# Refining a minibinder against HypA

HypA is a nickel metallochaperone involved in hydrogenase maturation, and the version used here comes from Alphaproteobacteria.

Target sequence: MHELSIASALFDIVSEQAKRFPGERVIGVTMSIGGVQALEPDAVRTCFTLLSEGSAIAGAELTIERRPIVVFCRRCEAEREADTNFACVTCGNYGVRLVGSQAMSVEKMTLRSRENTMDESHGR

The site combines a helix, running through target residues A9, I13 and Q17, with the exposed edge of a strand around V106 to L111. Nonpolar side chains such as L10, F21 and M109 lie among charged ones, including D12, E16, E107, K108 and R112.

Starting binder, 67 residues: QRYEVDEEYAFALFRYFKENNITKEEAKKFFDKLLEERAKVTEENGEITIYFGKLPLQFVIMIKFLQ

Structure prediction before any mutation:
Amino acid sequence: MHELSIASALFDIVSEQAKRFPGERVIGVTMSIGGVQALEPDAVRTCFTLLSEGSAIAGAELTIERRPIVVFCRRCEAEREADTNFACVTCGNYGVRLVGSQAMSVEKMTLRSRENTMDESHGR
Amino acid sequence: QRYEVDEEYAFALFRYFKENNITKEEAKKFFDKLLEERAKVTEENGEITIYFGKLPLQFVIMIKFLQ
């Protein structure tokens, strides 16, 4: 999945939801990816920044969280976390099967009022 | 719970849209309404947070392939 397509989809969701709060600006966006999903975070951030220019989303921080790798460990006979070598972190066994979604998901967005302008003096 | 939008659910909805000649714009409006119903909004310390419940980006991308 191309990073531009991901950033575009994220921008579409975030921009539509921002319309519900017209006096607010978007300060943060969080998405998640599956533990083994290949994605270049800096490329996604760059595309998102460019798409956001001149909008209520401009300057928002994009956080990309990687979910733990979850496997069914045949030795433990249970779902466990695995390390990046696909070893069960509980017992060290490699007899595991990958479980859980590798989807890219939107988790949340945060908005703040622009009315929180500075009241500090411009002391010169 | 079983409310996670997964790949199978996204494909089923996309097929429904194609079979019923739903336009891109109609599908987008349906998706935006689904988002509003699913999202939870909180306000703390002057900040508004919208929680989307792990909404798959795959679905938004697939809508772009409707006619």

The binder's second strand and the loop after it, spanning I48 to L55, form backbone hydrogen bonds with the target's strand, while its second and third helices lean against the target's helix. All structures here are computed, and the effect of each replacement is inferred from how a model rates the predicted interface, with nothing measured. Each mutant is compared with the parent, meaning the best design up to that point. Replacements are always in the binder.

## D32→M, G46→S and Y51→W

This mutant ranks about level with the parent, which is kept. Methionine at 32 still rests against target E16 and removes the pairing of like charges there. Serine at 46 stays at the fringe of the interface, and tryptophan at 51 lies against target K108 as tyrosine does. Relieving a repulsion and enlarging a ring both sound useful, but together they bring no evident gain.

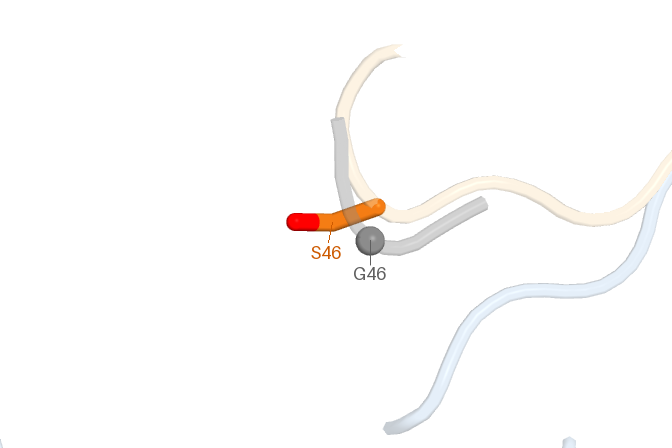
G46→S, with no target residue near enough to draw; close-ups show the old side chain in gray, the new in orange and any target residues in blue. In every panel, a dashed line is a polar contact in that particular model; the text goes by what most predictions agree on, which may be fewer bonds.

## K28→R, F52→H and K54→T

These replacements are predicted to destabilize the complex and are dropped. Arginine at 28 gives up the salt bridge to target E16 and turns to D12. Histidine at 52 keeps the backbone hydrogen bond to target E107 but no longer reaches I13, while threonine at 54 makes little contact. Binder L55 also loses its backbone bond to target V106. A polar ring in a largely nonpolar pocket and a loosened strand pairing are plausible causes, though their effects cannot be separated.

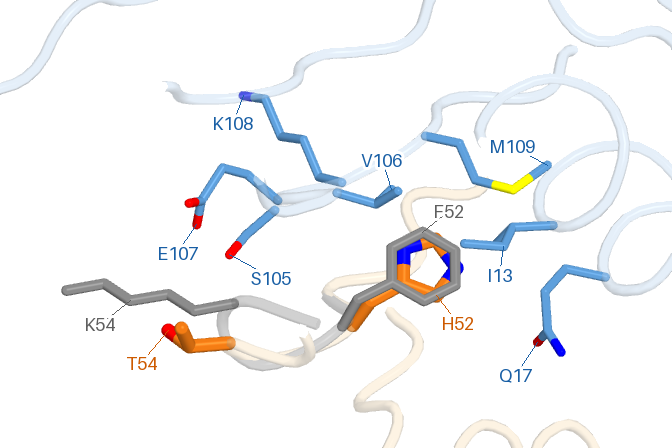
F52→H and K54→T beside target I13, Q17 and S105 through M109.

## K54→H

Computed binding is essentially unchanged, so lysine stays. Where lysine only grazes the target's strand, histidine lies against target E107 and hydrogen-bonds to it. An added bond at an exposed site may be worth little, because water can satisfy the same groups.

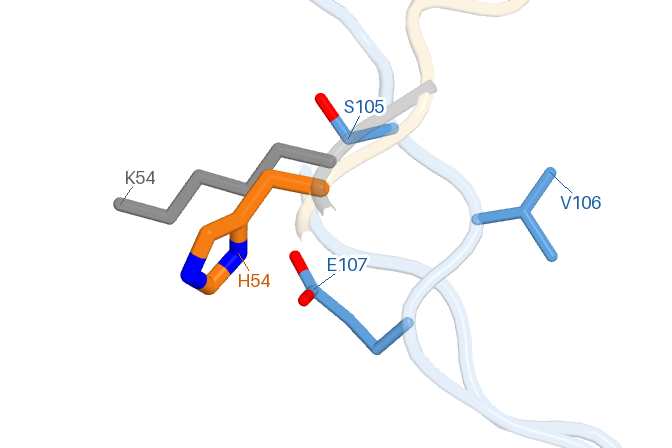
K54→H with target S105, V106 and E107.

## I50→G

This mutant ranks far lower and is discarded. In the parent, I50 nestles among target F21, M109 and L111 and pairs its backbone with M109. With glycine, the model cannot place the binder reliably, so there are no new contacts to read. Removing the side chain probably leaves a nonpolar cavity and makes the pairing strand more flexible.

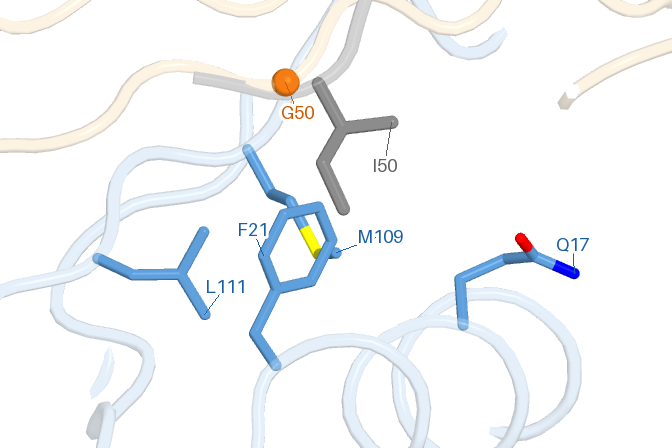
I50→G with target Q17, F21, M109 and L111.

## K28→Y

The ranking hardly moves, and the parent remains. Tyrosine forfeits the salt bridge to target E16 and merely brushes D12. That bridge therefore seems dispensable, which suggests that losing it is not enough to explain the earlier decline of the mutant containing K28→R.

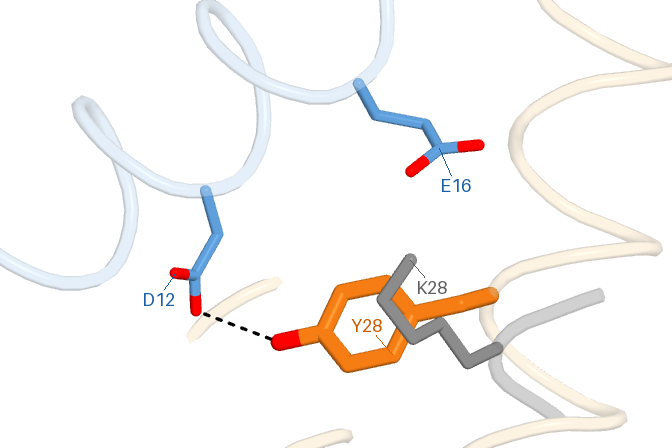
K28→Y near target D12 and E16.

## E47→A and I50→L

The pair leaves predicted stability about where it is and is not adopted. Alanine at 47 loses the salt bridge to target R112. Leucine at 50 retains target F21, M109 and the backbone bond, trading contact with L111 for Q17. Set beside the glycine result, this suggests that position 50 needs nonpolar bulk but accepts more than one shape.

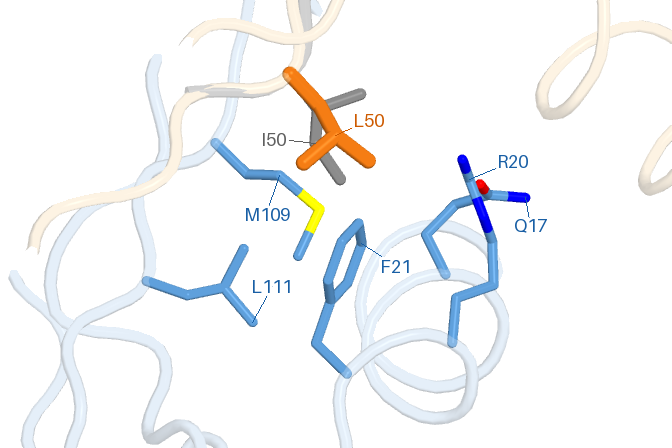
I50→L among target Q17, R20, F21, M109 and L111.

## F52→L

Leucine ranks alongside phenylalanine, which is retained. It loses touch with target I13 and K108 but keeps Q17, V106, M109 and the backbone bond to E107. Binder K54 also gains a backbone bond to target V106. An aromatic ring appears optional here, and because leucine gives up I13 too, that loss alone is unlikely to account for the mutant containing F52→H.

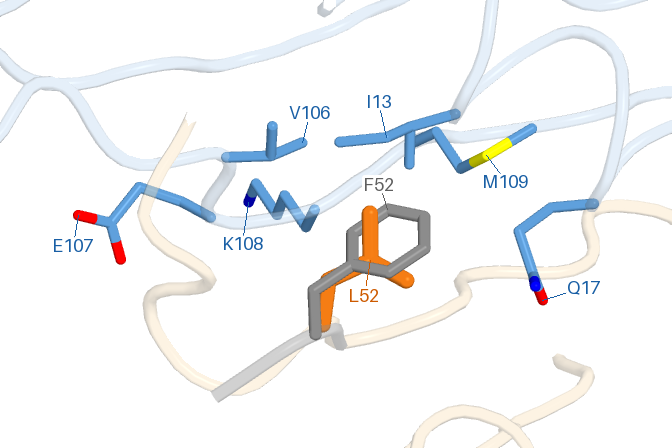
F52→L with target I13, Q17 and V106 through M109.

## L35→I and Q58→E

Computed binding goes up, and this mutant becomes the parent. Isoleucine at 35 has only a light touch on target I13 and Q17, whereas leucine sits firmly against Q17. At 58, glutamine just skims target M1, but glutamate settles against A103 and M104 and hydrogen-bonds to the M104 backbone. A carboxylate is a good acceptor for a backbone amide, so this is an attractive explanation, although neither replacement is tested alone.

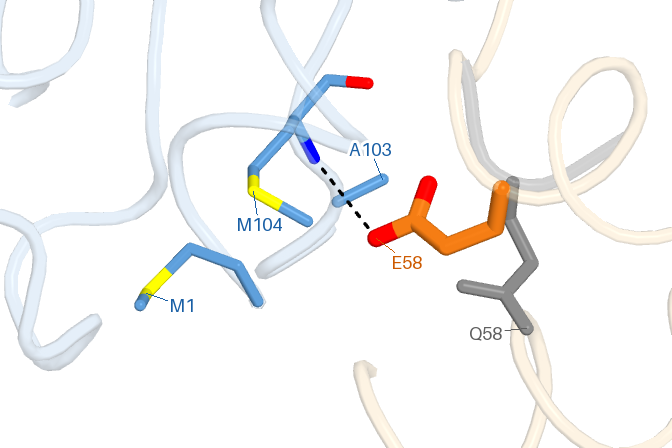
Q58→E with target M1, A103 and M104.

## D32→N and K54→R

There is no clear change in rank, and neither replacement is taken up here. Asparagine removes the negative charge beside target E16, but binder K28 loses its bridge to that residue. In the new parent, K54 already forms a salt bridge with target E107. Arginine preserves it, lies more closely along S105 and R67, and adds a backbone bond to V106. Like lysine, it is close to the positive charge of target R67, which may offset some benefit.

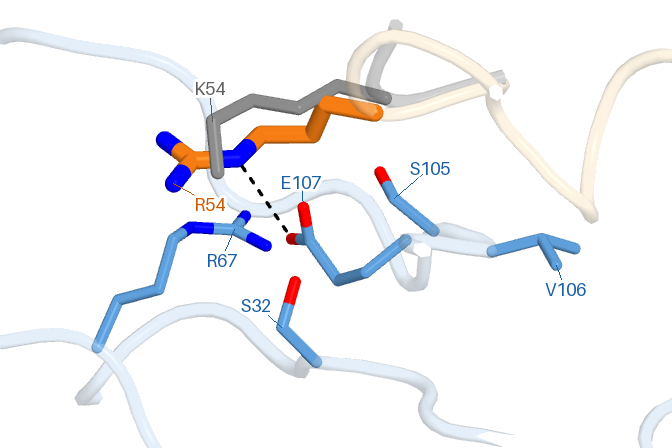
K54→R with target S32, R67, S105, V106 and E107.

## D32→N and E47→D

Predicted stability again holds steady, and the parent stands. Asparagine at 32 behaves as before, with the same loss of the bridge from binder K28. The shorter aspartate at 47 still pairs with target R112 but falls short of I27. So far, neutralizing position 32 has not helped in any combination.

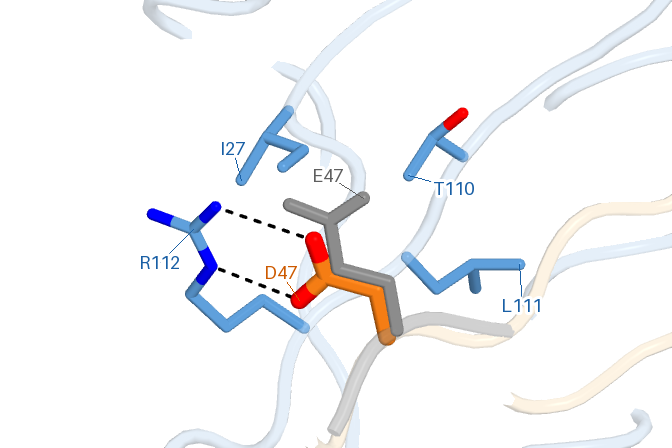
E47→D with target I27, T110, L111 and R112.

## E19→D, T49→V and L55→I

This combination ranks much the same as the parent and is set aside. Position 19 does not engage the target with either acid. Valine at 49 meets target K108 just as threonine does, and isoleucine at 55 keeps the backbone bond to V106. Binder E36 gains a salt bridge to target R20, while binder L57 loses contact with V106. Such conservative replacements seem to reshuffle contacts with little net effect.

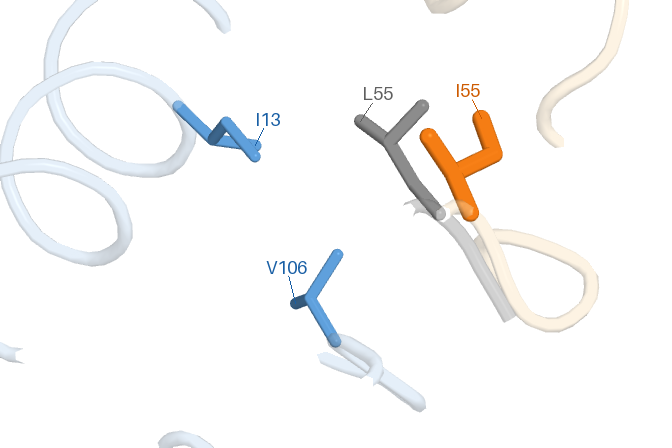
L55→I near target I13 and V106.

## K54→R, L55→I and P56→A

Together these are predicted to stabilize the complex, and all are carried forward. Arginine at 54 keeps the bridge to target E107 and spreads along R67 and S105. Isoleucine at 55 preserves the bond to target V106, and alanine at 56 makes as little contact as proline. Elsewhere, binder E7 now reaches a target loop, hydrogen-bonding to S101 and the Q102 backbone and touching A103.

Both K54→R and L55→I have appeared in neutral mutants. Removing proline's backbone constraint may let the binder settle differently, but P56→A is not isolated, and the gain could require the combination.

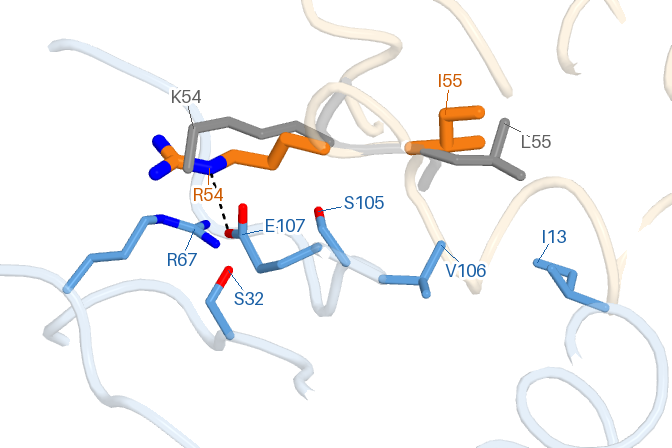
K54→R and L55→I with target I13, S32, R67, S105, V106 and E107.

## Y51→D

This mutant ranks higher and takes over as the parent. Tyrosine lies against target K108, whereas aspartate makes only glancing contact with E107 and K108. Binder T49 gains contact with target T110. These contacts do not readily explain the improvement. A negative charge near the lysine could be favorable at a distance, though no salt bridge is seen. With tryptophan bringing no gain earlier, a large ring seems unnecessary here.

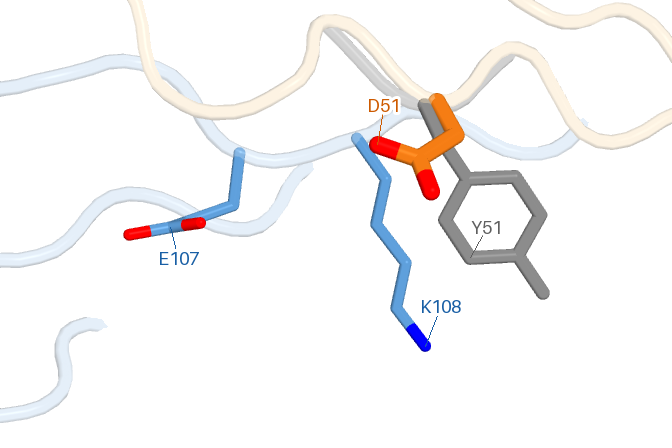
Y51→D beside target E107 and K108.

## D32→E and L57→N

Computed binding goes down sharply, and the mutant is rejected. Glutamate at 32 remains an acid next to target E16. The parent's L57 sits among target I6, A9, L10, M104, S105 and V106, with a backbone bond to M104, and asparagine holds none of these contacts consistently. The binder shifts position, and its E7 loses the bonds to target S101 and Q102. A polar amide is poorly suited to this greasy pocket and is the likelier cause, but a contribution from D32→E cannot be excluded.

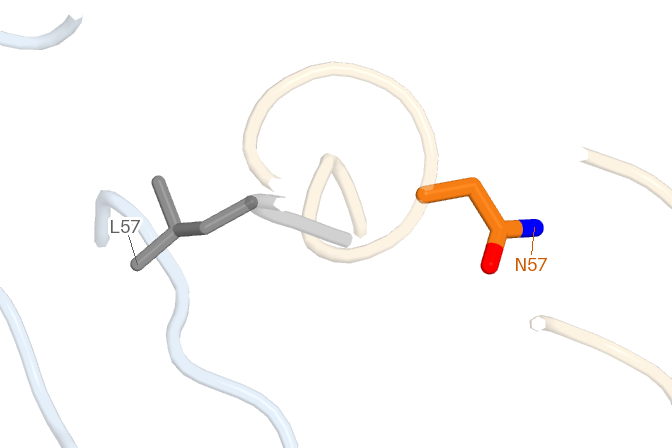
L57→N, with the old binder overlaid on the new pose and no target residue near enough to draw.

## E47→D, T49→V and F65→Q

The mutant and parent rank about equally, so the parent is kept. Aspartate at 47 maintains the bridge to target R112 while exchanging contact with I27 for T110. Valine at 49 draws back from target T110, and position 65 has no lasting contact with either side chain. These positions appear tolerant.

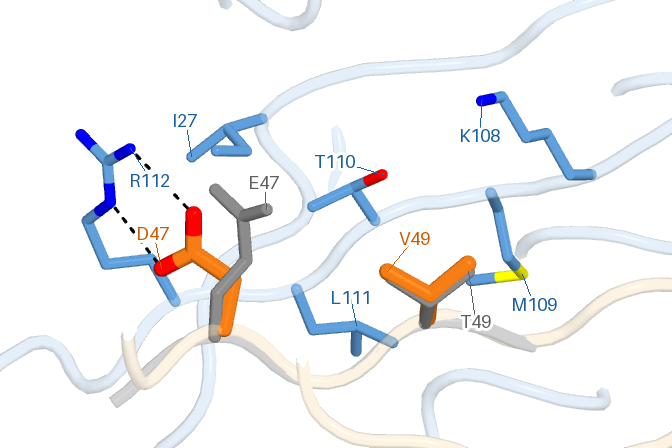
E47→D and T49→V with target I27 and K108 through R112.

## E7→K, R54→K and E58→K

These replacements are predicted to destabilize the complex severely, and none is kept. Lysine at 7 loses the hydrogen bonds to target S101 and Q102, and lysine at 58 loses the bond to the M104 backbone. Lysine at 54 still touches target E107, but without the salt bridge. Because earlier parents carry K54, suspicion falls mainly on the charge reversals, which swap hydrogen-bond acceptors for donors. Their individual shares remain unknown.

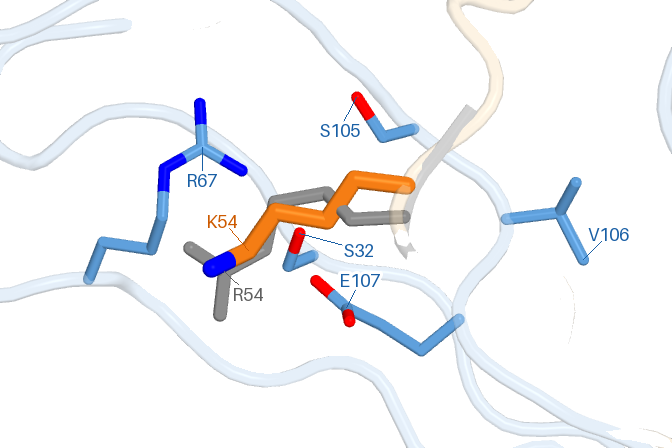
R54→K with target S32, R67, S105, V106 and E107.

## E47→D and T49→V

Computed binding shows no real change, and the parent stays. Aspartate again bridges to target R112, and valine only skirts K108, M109 and T110. The result matches the version that includes F65→Q, suggesting that this replacement was not masking a gain or loss.

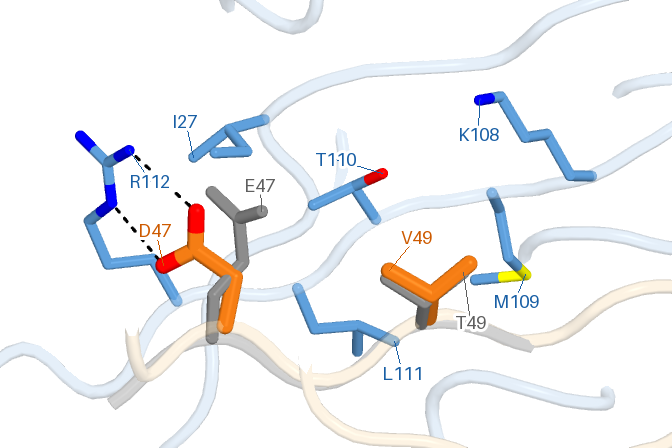
E47→D and T49→V beside target I27 and K108 through R112.

## The resulting design

The best design carries L35→I, Y51→D, K54→R, L55→I, P56→A and Q58→E. It ranks far higher than the start and has a confidently predicted interface, though whether it binds in reality is unknown.

Final sequence: QRYEVDEEYAFALFRYFKENNITKEEAKKFFDKLIEERAKVTEENGEITIDFGRIALEFVIMIKFLQ

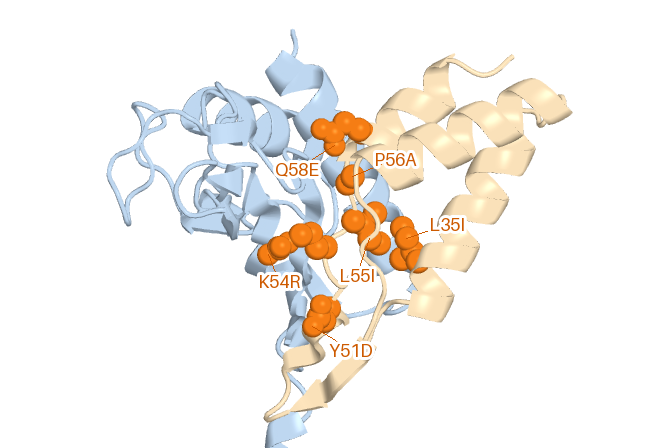
The final complex, with the target in pale blue, the binder in pale orange and side chains that differ from the start as orange spheres.

## What HypA asks of a binder

The predictions favor a binder that pairs its backbone along target M104 to L111 and fills the nonpolar surface between that strand and the helix. Binder position 50 needs a substantial hydrophobic side chain, isoleucine or leucine, against target F21 and M109. Position 52 accepts phenylalanine or leucine, and leucine at 57 appears to anchor the far end against target L10 and V106.

Around this core, the favored design has glutamates at 7 and 58 facing target S101 to M104, aspartate at 51 near K108, and arginine, isoleucine and alanine together at 54 to 56. Of these choices, only the aspartate is shown to help on its own. The salt bridges from binder positions 28 and 47 seem expendable, and neutralizing 32 offers no evident advantage.

The clearest thing to avoid is glycine at 50. Polar side chains at 52 or 57 and lysines at 7 and 58 are also disfavored, with the caution that each is seen only alongside other replacements.